# Nanobody variants against a Xanthomonadales methyltransferase domain protein

Target sequence: MWRPSERWYFRVGRSALRLVRVAEQVSGLERISSVLDLPCGHGRVSRHLRAAYPDAALYFCDINTGGADFCAQAFRGQAIHSKPELTEVDLPQVDLIWVGSLFTHVDIDRTRRWLHYLCERLNPGGVLVATVHGPWSQRMHEAHYPMIDPDTWQRILASYQTTGYGYAPYPGGAIGDYGISLSTSETIIGLVRGIPGVRLAGYLERGWADNHDVVMIAKEDRDRPWTPDFPV

Starting nanobody (VHH): EVQLVESGGGLVQAGGSLRLSCAASGFTVSKYWMGWYRQAPGKQRVVVASINKEGKTDYPDSVKGRFTISRDNAKNTVYLQMNSLKPEDTAVYYCAKIDFEDYEIRFHWGQGTQVTVSS

Computed backbone of the complex, before any changes:
């Protein structure tokens, strides 16, 4: 029998709550009234989102339909059944999107397309919080992640070192279209700069549970243009 | 409770063969990605064979053509047939059940079985 440690669950939940509060501060909205958890799994972050936003509309999206349905029932929200191609999923407009451990498993083209798509689903002034595998995640995966054979790992590292993004699918294809990716902050920030109507609101190395890097992307609010308090 | 019990290891001459068995309980092997991994002294644990729920197999180049993973669903057992064994195949061999649950890769390991290939 295998179970994650209770210390790991507490660390993940406390860290996610902290990031959600930072996202509130860097968003353009005065309050968060709608939240998308993608992928929600079986609710290790969803429970904290409901606690943080007791009156908000919550949406729980996952390709694992059982997990999405469970979260919707347990935390009083709506389930959205995802697809292998996220751009084919009809997602609601929301104030905050939490994307935990999705872009850690896909290639750069899916990361680019899906970041762009998710930013389109933000309400004006909304914020997207996403996690990625940065340099520390590379060291931890090398030490604790034997799914990738040494030759494939060297190809991932070579691509990561030369282009800023390395990816390979898991062997056998048994875990759908997912694999392992590594990305530099330069590459992720470059992808964000390619998205119209958004700004980079933050990049936190090892921001989620002292592991994943975290990128925060805020959507422009054209009805509330920036007016500086300080004379220019 | 998920349990995996490996057997069939031992001492074998180079060029010889061994068949490892992984008896599983607490889950149905045909519904999961299963794998064989090995760990030589001072080295990291690495995959040597995998089989998905559709029966597709995968092998690194170092063992391709020599190692074969299979399963017997009626016995809930996964096998590793190892042929043309070399001294560099000496390692502890582990059976693994692999979950991609909540976007975390989770391993369930057996206790391991020693394979020693003498020259």
């Amino acid at each position: 029998m295998w179970r994650p440690s209770e210390r790991w669950y507490f660390r993940v939940g406390r860290s996610a709550l902290r990031l959600v509060r930072v996202a509130e501060q860097v968003s353009g909205l005065e309050r968060i009234s709608s939240v998308l958890d993608l992928p929600c799994g079986h609710g290790r972050v969803s429970r904290h989102l409901r606690a943080a936003y007791p009156d908000a509309a919550l949406y729980f999206c996952d390709i694992n339909t059982g997990g999405a349905d469970f979260c919707a029932q347990a935390f009083r929200g709506q389930a959205i059944h995802s697809k292998p191609e996220l751009t084919e999923v009809d997602l609601p407009q929301v104030d905050l999107i939490w994307v935990g451990s999705l872009f850690t498993h896909v290639d750069i083209d899916r990361t680019r397309r899906w970041l762009h798509y998710l930013c389109e689903r933000l309400n004006p002034g909304g914020v997207l919080v996403a996690t990625v595998h940065g340099p520390w995640s590379q060291r931890m995966h090398e030490a604790h992640y034997p799914m990738i054979d040494p030759d494939t790992w060297q190809r991932i590292l070579a691509s990561y070192q030369t282009t800023g993004y390395g990816y390979a699918p898991y062997p056998g294809g048994a875990i759908g279209d997912y694999g392992i990716s590594l990305s530099t902050s330069e590459t992720i920030i470059g992808l964000v700069r390619g998205i119209p109507g958004v700004r980079l609101a933050g990049y936190l190395e090892r921001g989620w549970a002292d592991n994943h890097d975290v990128v925060m992307i805020a959507k422009e609010d054209r009805d509330r243009p920036w007016t500086p308090d300080f004379p220019v | 409770e998920v349990q995996l019990v490996e057997s069939g290891g031992g001492l074998v001459q180079a060029g010889g063969s061994l068949r490892l068995s992984c008896a599983a309980s607490g889950f149905t092997v045909s519904k999961y990605w299963m794998g064989w991994y090995r760990q030589a002294p001072g080295k990291q644990r690495v995959v040597v064979a995998s089989i998905n729920k559709e029966g597709k197999t995968d092998y690194p180049d170092s063992v391709k053509g020599r190692f074969t993973i299979s399963r017997d669903n009626a016995k809930n057992t996964v096998y590793l047939q190892m042929n043309s064994l070399k001294p560099e195949d000496t390692a502890v061999y582990y059976c693994a059940k692999i979950d991609f649950e909540d976007y975390e890769i989770r391993f369930h390991w057996g206790q391991g079985t020693q394979v020693t290939v003498s020259s």

The target is a methyltransferase type 12 domain-containing protein from Xanthomonadales, or possibly one domain of it. Residues are numbered sequentially along each chain, without an antibody numbering scheme.

The site consists mostly of loops. Binder CDR3 residues D102, Y103 and E104 make polar contacts with target H42, D62 and R44, respectively. Binder W33, I98, I105 and F107 gather around target M147, CDR2 meets the target loop at P171 and G172, and the framework lies against target P146, D149 and P150.

All structures and binding effects are model predictions, and experiments might show something different. Each variant is compared with the baseline, the best design up to that point.

## S50H/D102S

S50H/D102S is predicted to bind worse than the starting design, which remains the baseline. Binder S50 in CDR2 only grazes target P171 and G172, whereas D102 rests against target G41 and H42 and hydrogen-bonds to both the backbone and side chain of H42. The variant cannot be placed reliably on the target. Serine may be too short to keep those bonds, or histidine may crowd the loop; the effects are not separated.

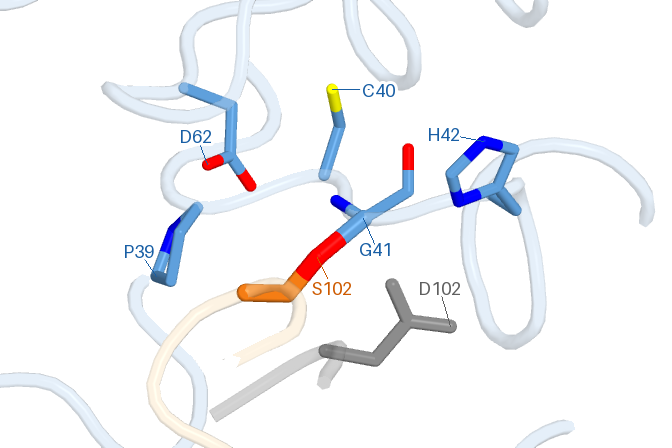
Binder D102S near target G41, H42 and D62, with the old side chain in gray, the new one in orange and target residues in blue. Only one of the repeated predictions is pictured each time, with dashes for its possible hydrogen bonds; the description keeps to bonds found in a majority of the models.

## D58Y

D58Y is expected to leave affinity about the same and is not kept. In CDR2, D58 touches target P171 and G172 and hydrogen-bonds to the G172 backbone. Tyrosine keeps the P171 contact and bonds to target D149 instead, while a few CDR3 contacts shift. One hydrogen bond may simply compensate for the other.

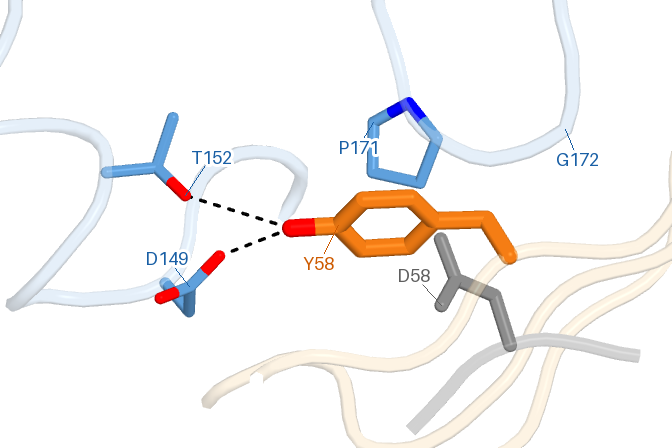
Binder D58Y near target D149, P171 and G172.

## N52M/Y103W

N52M/Y103W is predicted to impair binding severely, so the baseline stands. Binder N52 in CDR2 hydrogen-bonds to the target G172 backbone, and Y103 sits among target P39, D62 and Y178, bonding to D62. No dependable binding geometry emerges for the variant. Methionine lacks the amide donor of asparagine, and tryptophan is bulkier than tyrosine and has no hydroxyl, so either edit could be responsible.

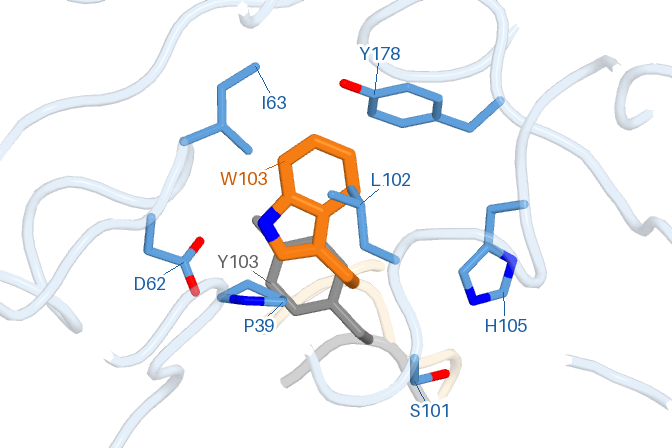
Binder Y103W near target P39, D62, H105 and Y178.

## E104D

E104D is expected to reduce affinity and is set aside. Binder E104 lies against target R44 and forms a salt bridge with it. Aspartate retains the charge but is one methylene shorter, which suggests that reach matters here. The variant's placement is too uncertain to confirm that the bridge breaks.

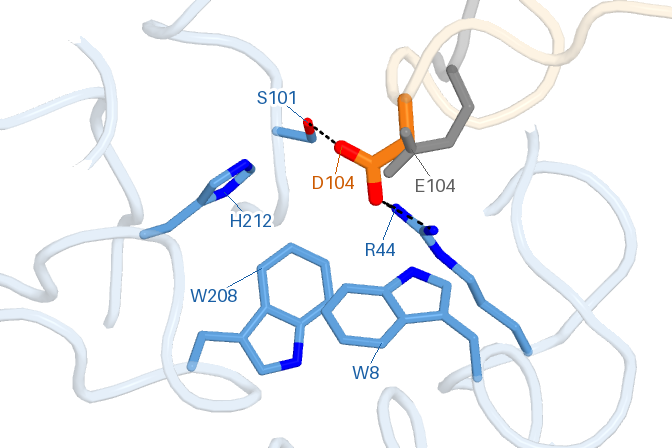
Binder E104D near target W8 and R44.

## I105Y

Predicted binding is essentially unchanged by I105Y, and the baseline keeps isoleucine. Both side chains contact target M147 and Y170. With tyrosine, binder F100 loses its contact with target Y170, and the Y103 backbone loses a hydrogen bond to target S101. The position appears to accommodate a ring without profiting from it.

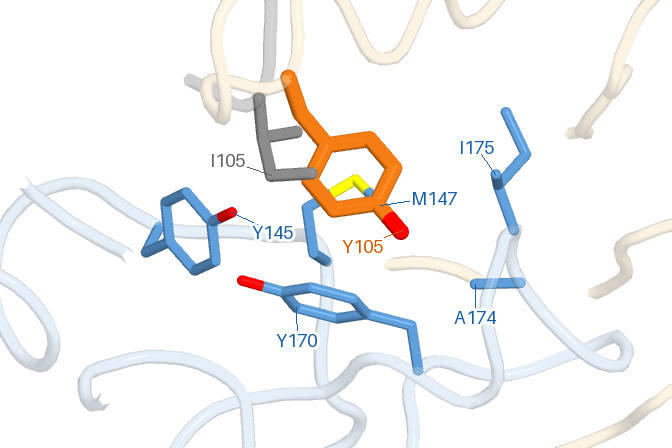
Binder I105Y near target M147 and Y170.

## I98V

I98V is predicted to improve binding and becomes the baseline. At the base of CDR3, I98 touches target M147, while the smaller valine has no persistent target contact. Framework V47 now meets M147 and forms a backbone-to-backbone hydrogen bond with target P146. The binder D102 backbone gains a bond to target R44, although the Y103 backbone loses its bond to target S101. Removing one carbon may let neighboring parts of the binder settle closer.

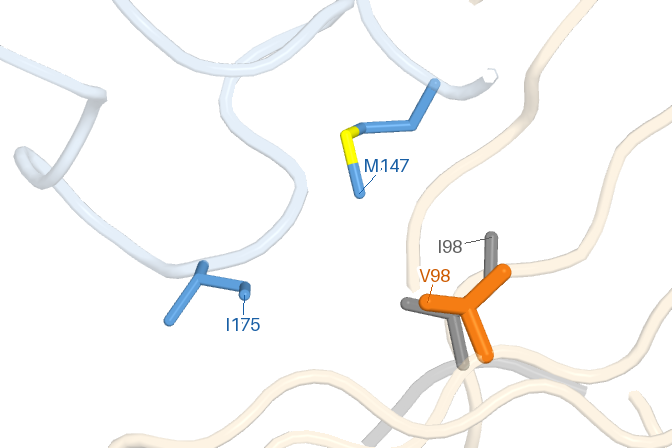
Binder I98V near target M147 and I175.

## I105V

Added to I98V, I105V is predicted to impair binding and is not carried forward. Like isoleucine, valine reaches target M147 and Y170. However, binder W33 loses contact with target Y170 and P171, and the bond between binder V47 and target P146 disappears. A side chain at least as large as isoleucine may be needed to support the surrounding packing.

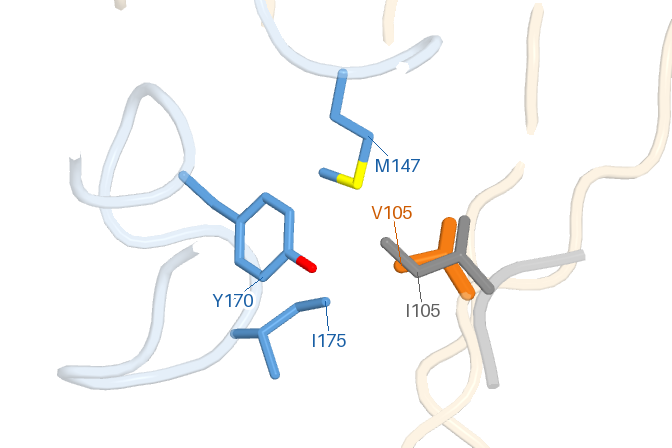
Binder I105V near target M147, Y170 and I175.

## T57D/D102S

The T57D/D102S variant is predicted to bind far worse and is dropped. Binder T57 in CDR2 only brushes target G172, while D102 hydrogen-bonds to target H42 and, through its backbone, R44. The new contacts cannot be modelled with confidence. Both variants containing D102S fare poorly, which points toward the aspartate, but neither isolates it, and the added charge at position 57 may also contribute.

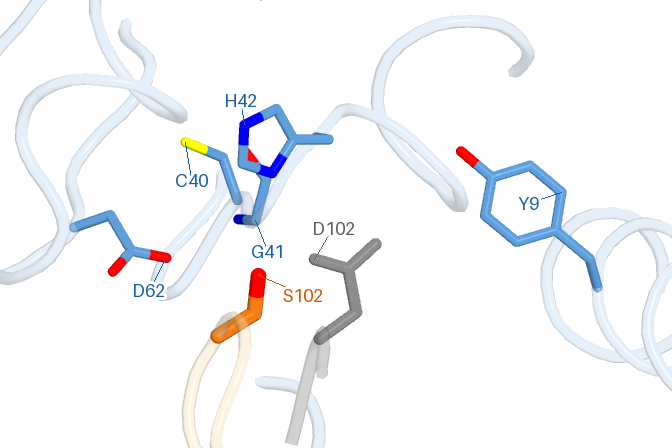
Binder D102S near target Y9, G41 and H42.

## D102E

D102E is expected to reduce affinity, so aspartate stays. Glutamate preserves the hydrogen bonds to target H42 and R44 and adds packing against target Y9 and R44. Elsewhere, binder V98 and Y103 gain contacts, but V47 loses its hold on target P146 and M147, and binder W33 leaves target Y170. The longer side chain may keep its local partners at the cost of displacing the rest of the binder.

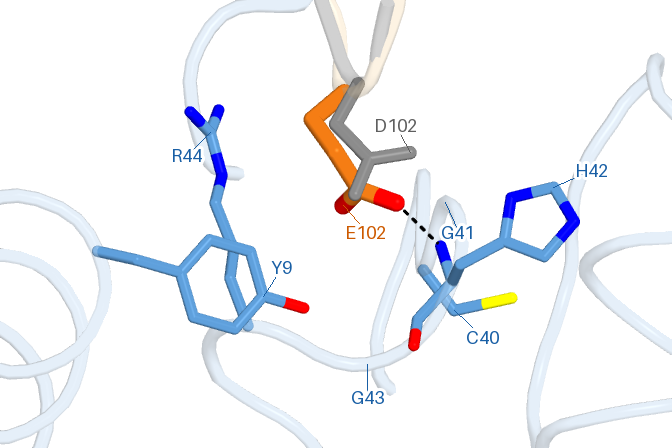
Binder D102E near target Y9, G41, H42 and R44.

## W33Y/R106S

W33Y/R106S is predicted to bind about as well as the baseline and is not adopted. In CDR1, W33 spans target M147, Y170, P171, A174 and I175. Tyrosine gives up Y170 and I175 but hydrogen-bonds to the P171 backbone, possibly offsetting its smaller surface. Neither arginine nor serine at binder position 106 engages the target steadily.

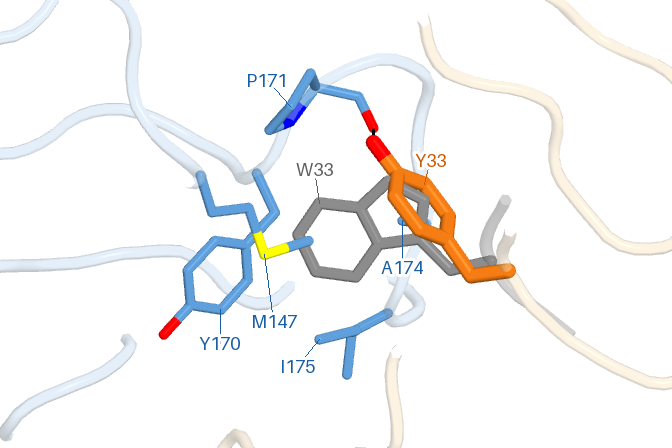
Binder W33Y near target M147, Y170, P171 and A174.

## D58S/R106H

D58S/R106H is expected to enhance affinity, and both edits join I98V in the baseline. Binder S58 still touches target P171 but lacks the aspartate's hydrogen bond to G172. In CDR3, H106 meets target W2, where arginine had no lasting contact. That contact may help, as may removing a positive charge that lies near target R44 in the starting design. Neither edit is tested alone, so the gain belongs to the pair.

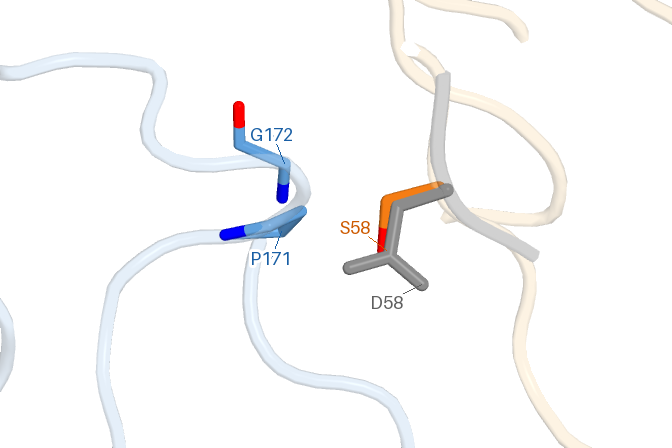
Binder D58S near target P171 and G172.

## D99S/Y103F

D99S/Y103F is predicted to impair binding greatly, leaving the baseline unchanged. Binder position 99 makes no stable target contact with either residue. F103 stays among target P39, H105 and Y178 and forms backbone hydrogen bonds to target S101 and H105, but without the hydroxyl it loses the bond to target D62. Binder Y37 and V47 also part from target M147. The missing hydroxyl is a plausible cause, although D99S could alter the shape of CDR3.

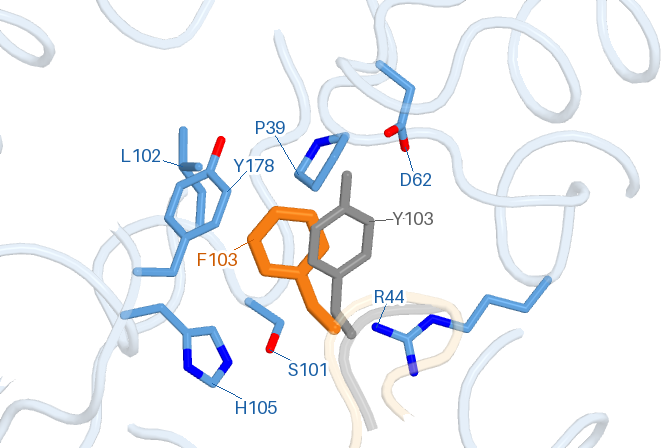
Binder Y103F near target P39, D62, H105 and Y178.

## F100W

With F100W, the nanobody is predicted to bind better, and the edit enters the baseline. In CDR3, F100 lies against target H105, I175 and Y178. Tryptophan keeps these partners and also reaches target Y170, suggesting that its larger ring fills this aromatic patch more completely. Framework Q44 meanwhile trades a hydrogen bond to the target E142 backbone for packing against that residue.

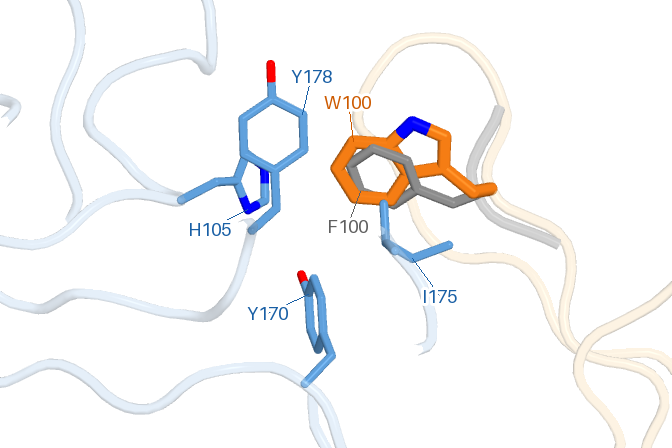
Binder F100W near target H105, Y170, I175 and Y178.

## I105V in the W100 background

On this baseline, I105V is expected to reduce affinity sharply and is not kept. Binder I105 touches both target M147 and Y170, whereas valine now reaches only M147. Binder Q44 reverts to its earlier hydrogen bond. The result again suggests that valine is too small, even with W100 also contacting target Y170.

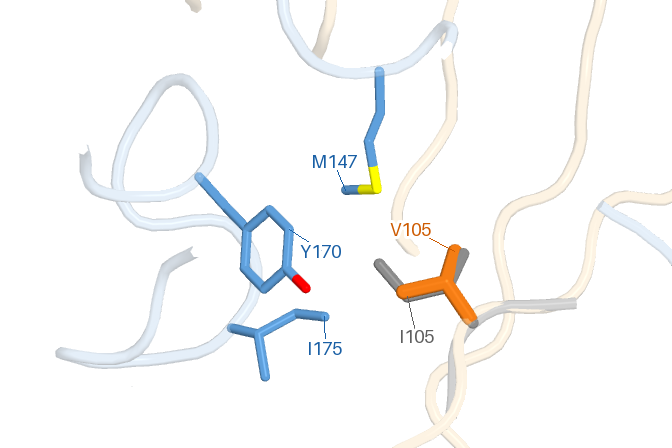
Binder I105V beside target M147, Y170 and I175.

## Final design: D58S/I98V/F100W/R106H

The best design carries D58S/I98V/F100W/R106H and is predicted to bind far better than the start, with a confidently modelled interface. In this complex, binder H106 lies against target P4 rather than W2, so its exact partner is uncertain.

Final sequence: EVQLVESGGGLVQAGGSLRLSCAASGFTVSKYWMGWYRQAPGKQRVVVASINKEGKTSYPDSVKGRFTISRDNAKNTVYLQMNSLKPEDTAVYYCAKVDWEDYEIHFHWGQGTQVTVSS

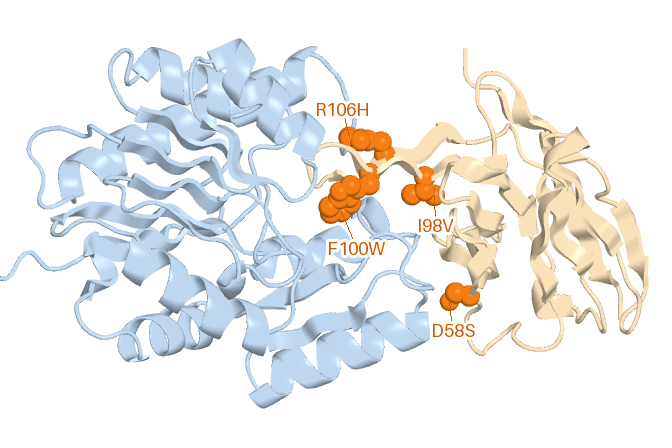
The final complex, with the target in pale blue, the binder in pale orange and the side chains changed by D58S/I98V/F100W/R106H as orange spheres.

## What the target wants from a binder

The predictions favor a CDR3 with precisely sized polar side chains: aspartate at 102 for target H42, tyrosine at 103 for target D62, and glutamate at 104 for target R44. Swapping either acid for the other impairs predicted binding despite conserving charge. Serine at 102 and phenylalanine or tryptophan at 103 also look best avoided, though that evidence comes from paired edits.

Around target M147, Y170 and Y178, they favor tryptophan at binder position 100, the smaller valine at 98 and isoleucine at 105, where tyrosine is tolerated and valine should be avoided. An aromatic residue at binder position 33 covers the adjoining surface, and the contacts of framework Y37 and V47 with target P146 and M147 appear worth preserving.

Binder positions 58 and 106 are more permissive, with serine and histidine favored together. Throughout, the predictions favor fit across the whole interface: a side chain can gain contacts while the design worsens, as with D102E, or lose them while it improves, as with I98V.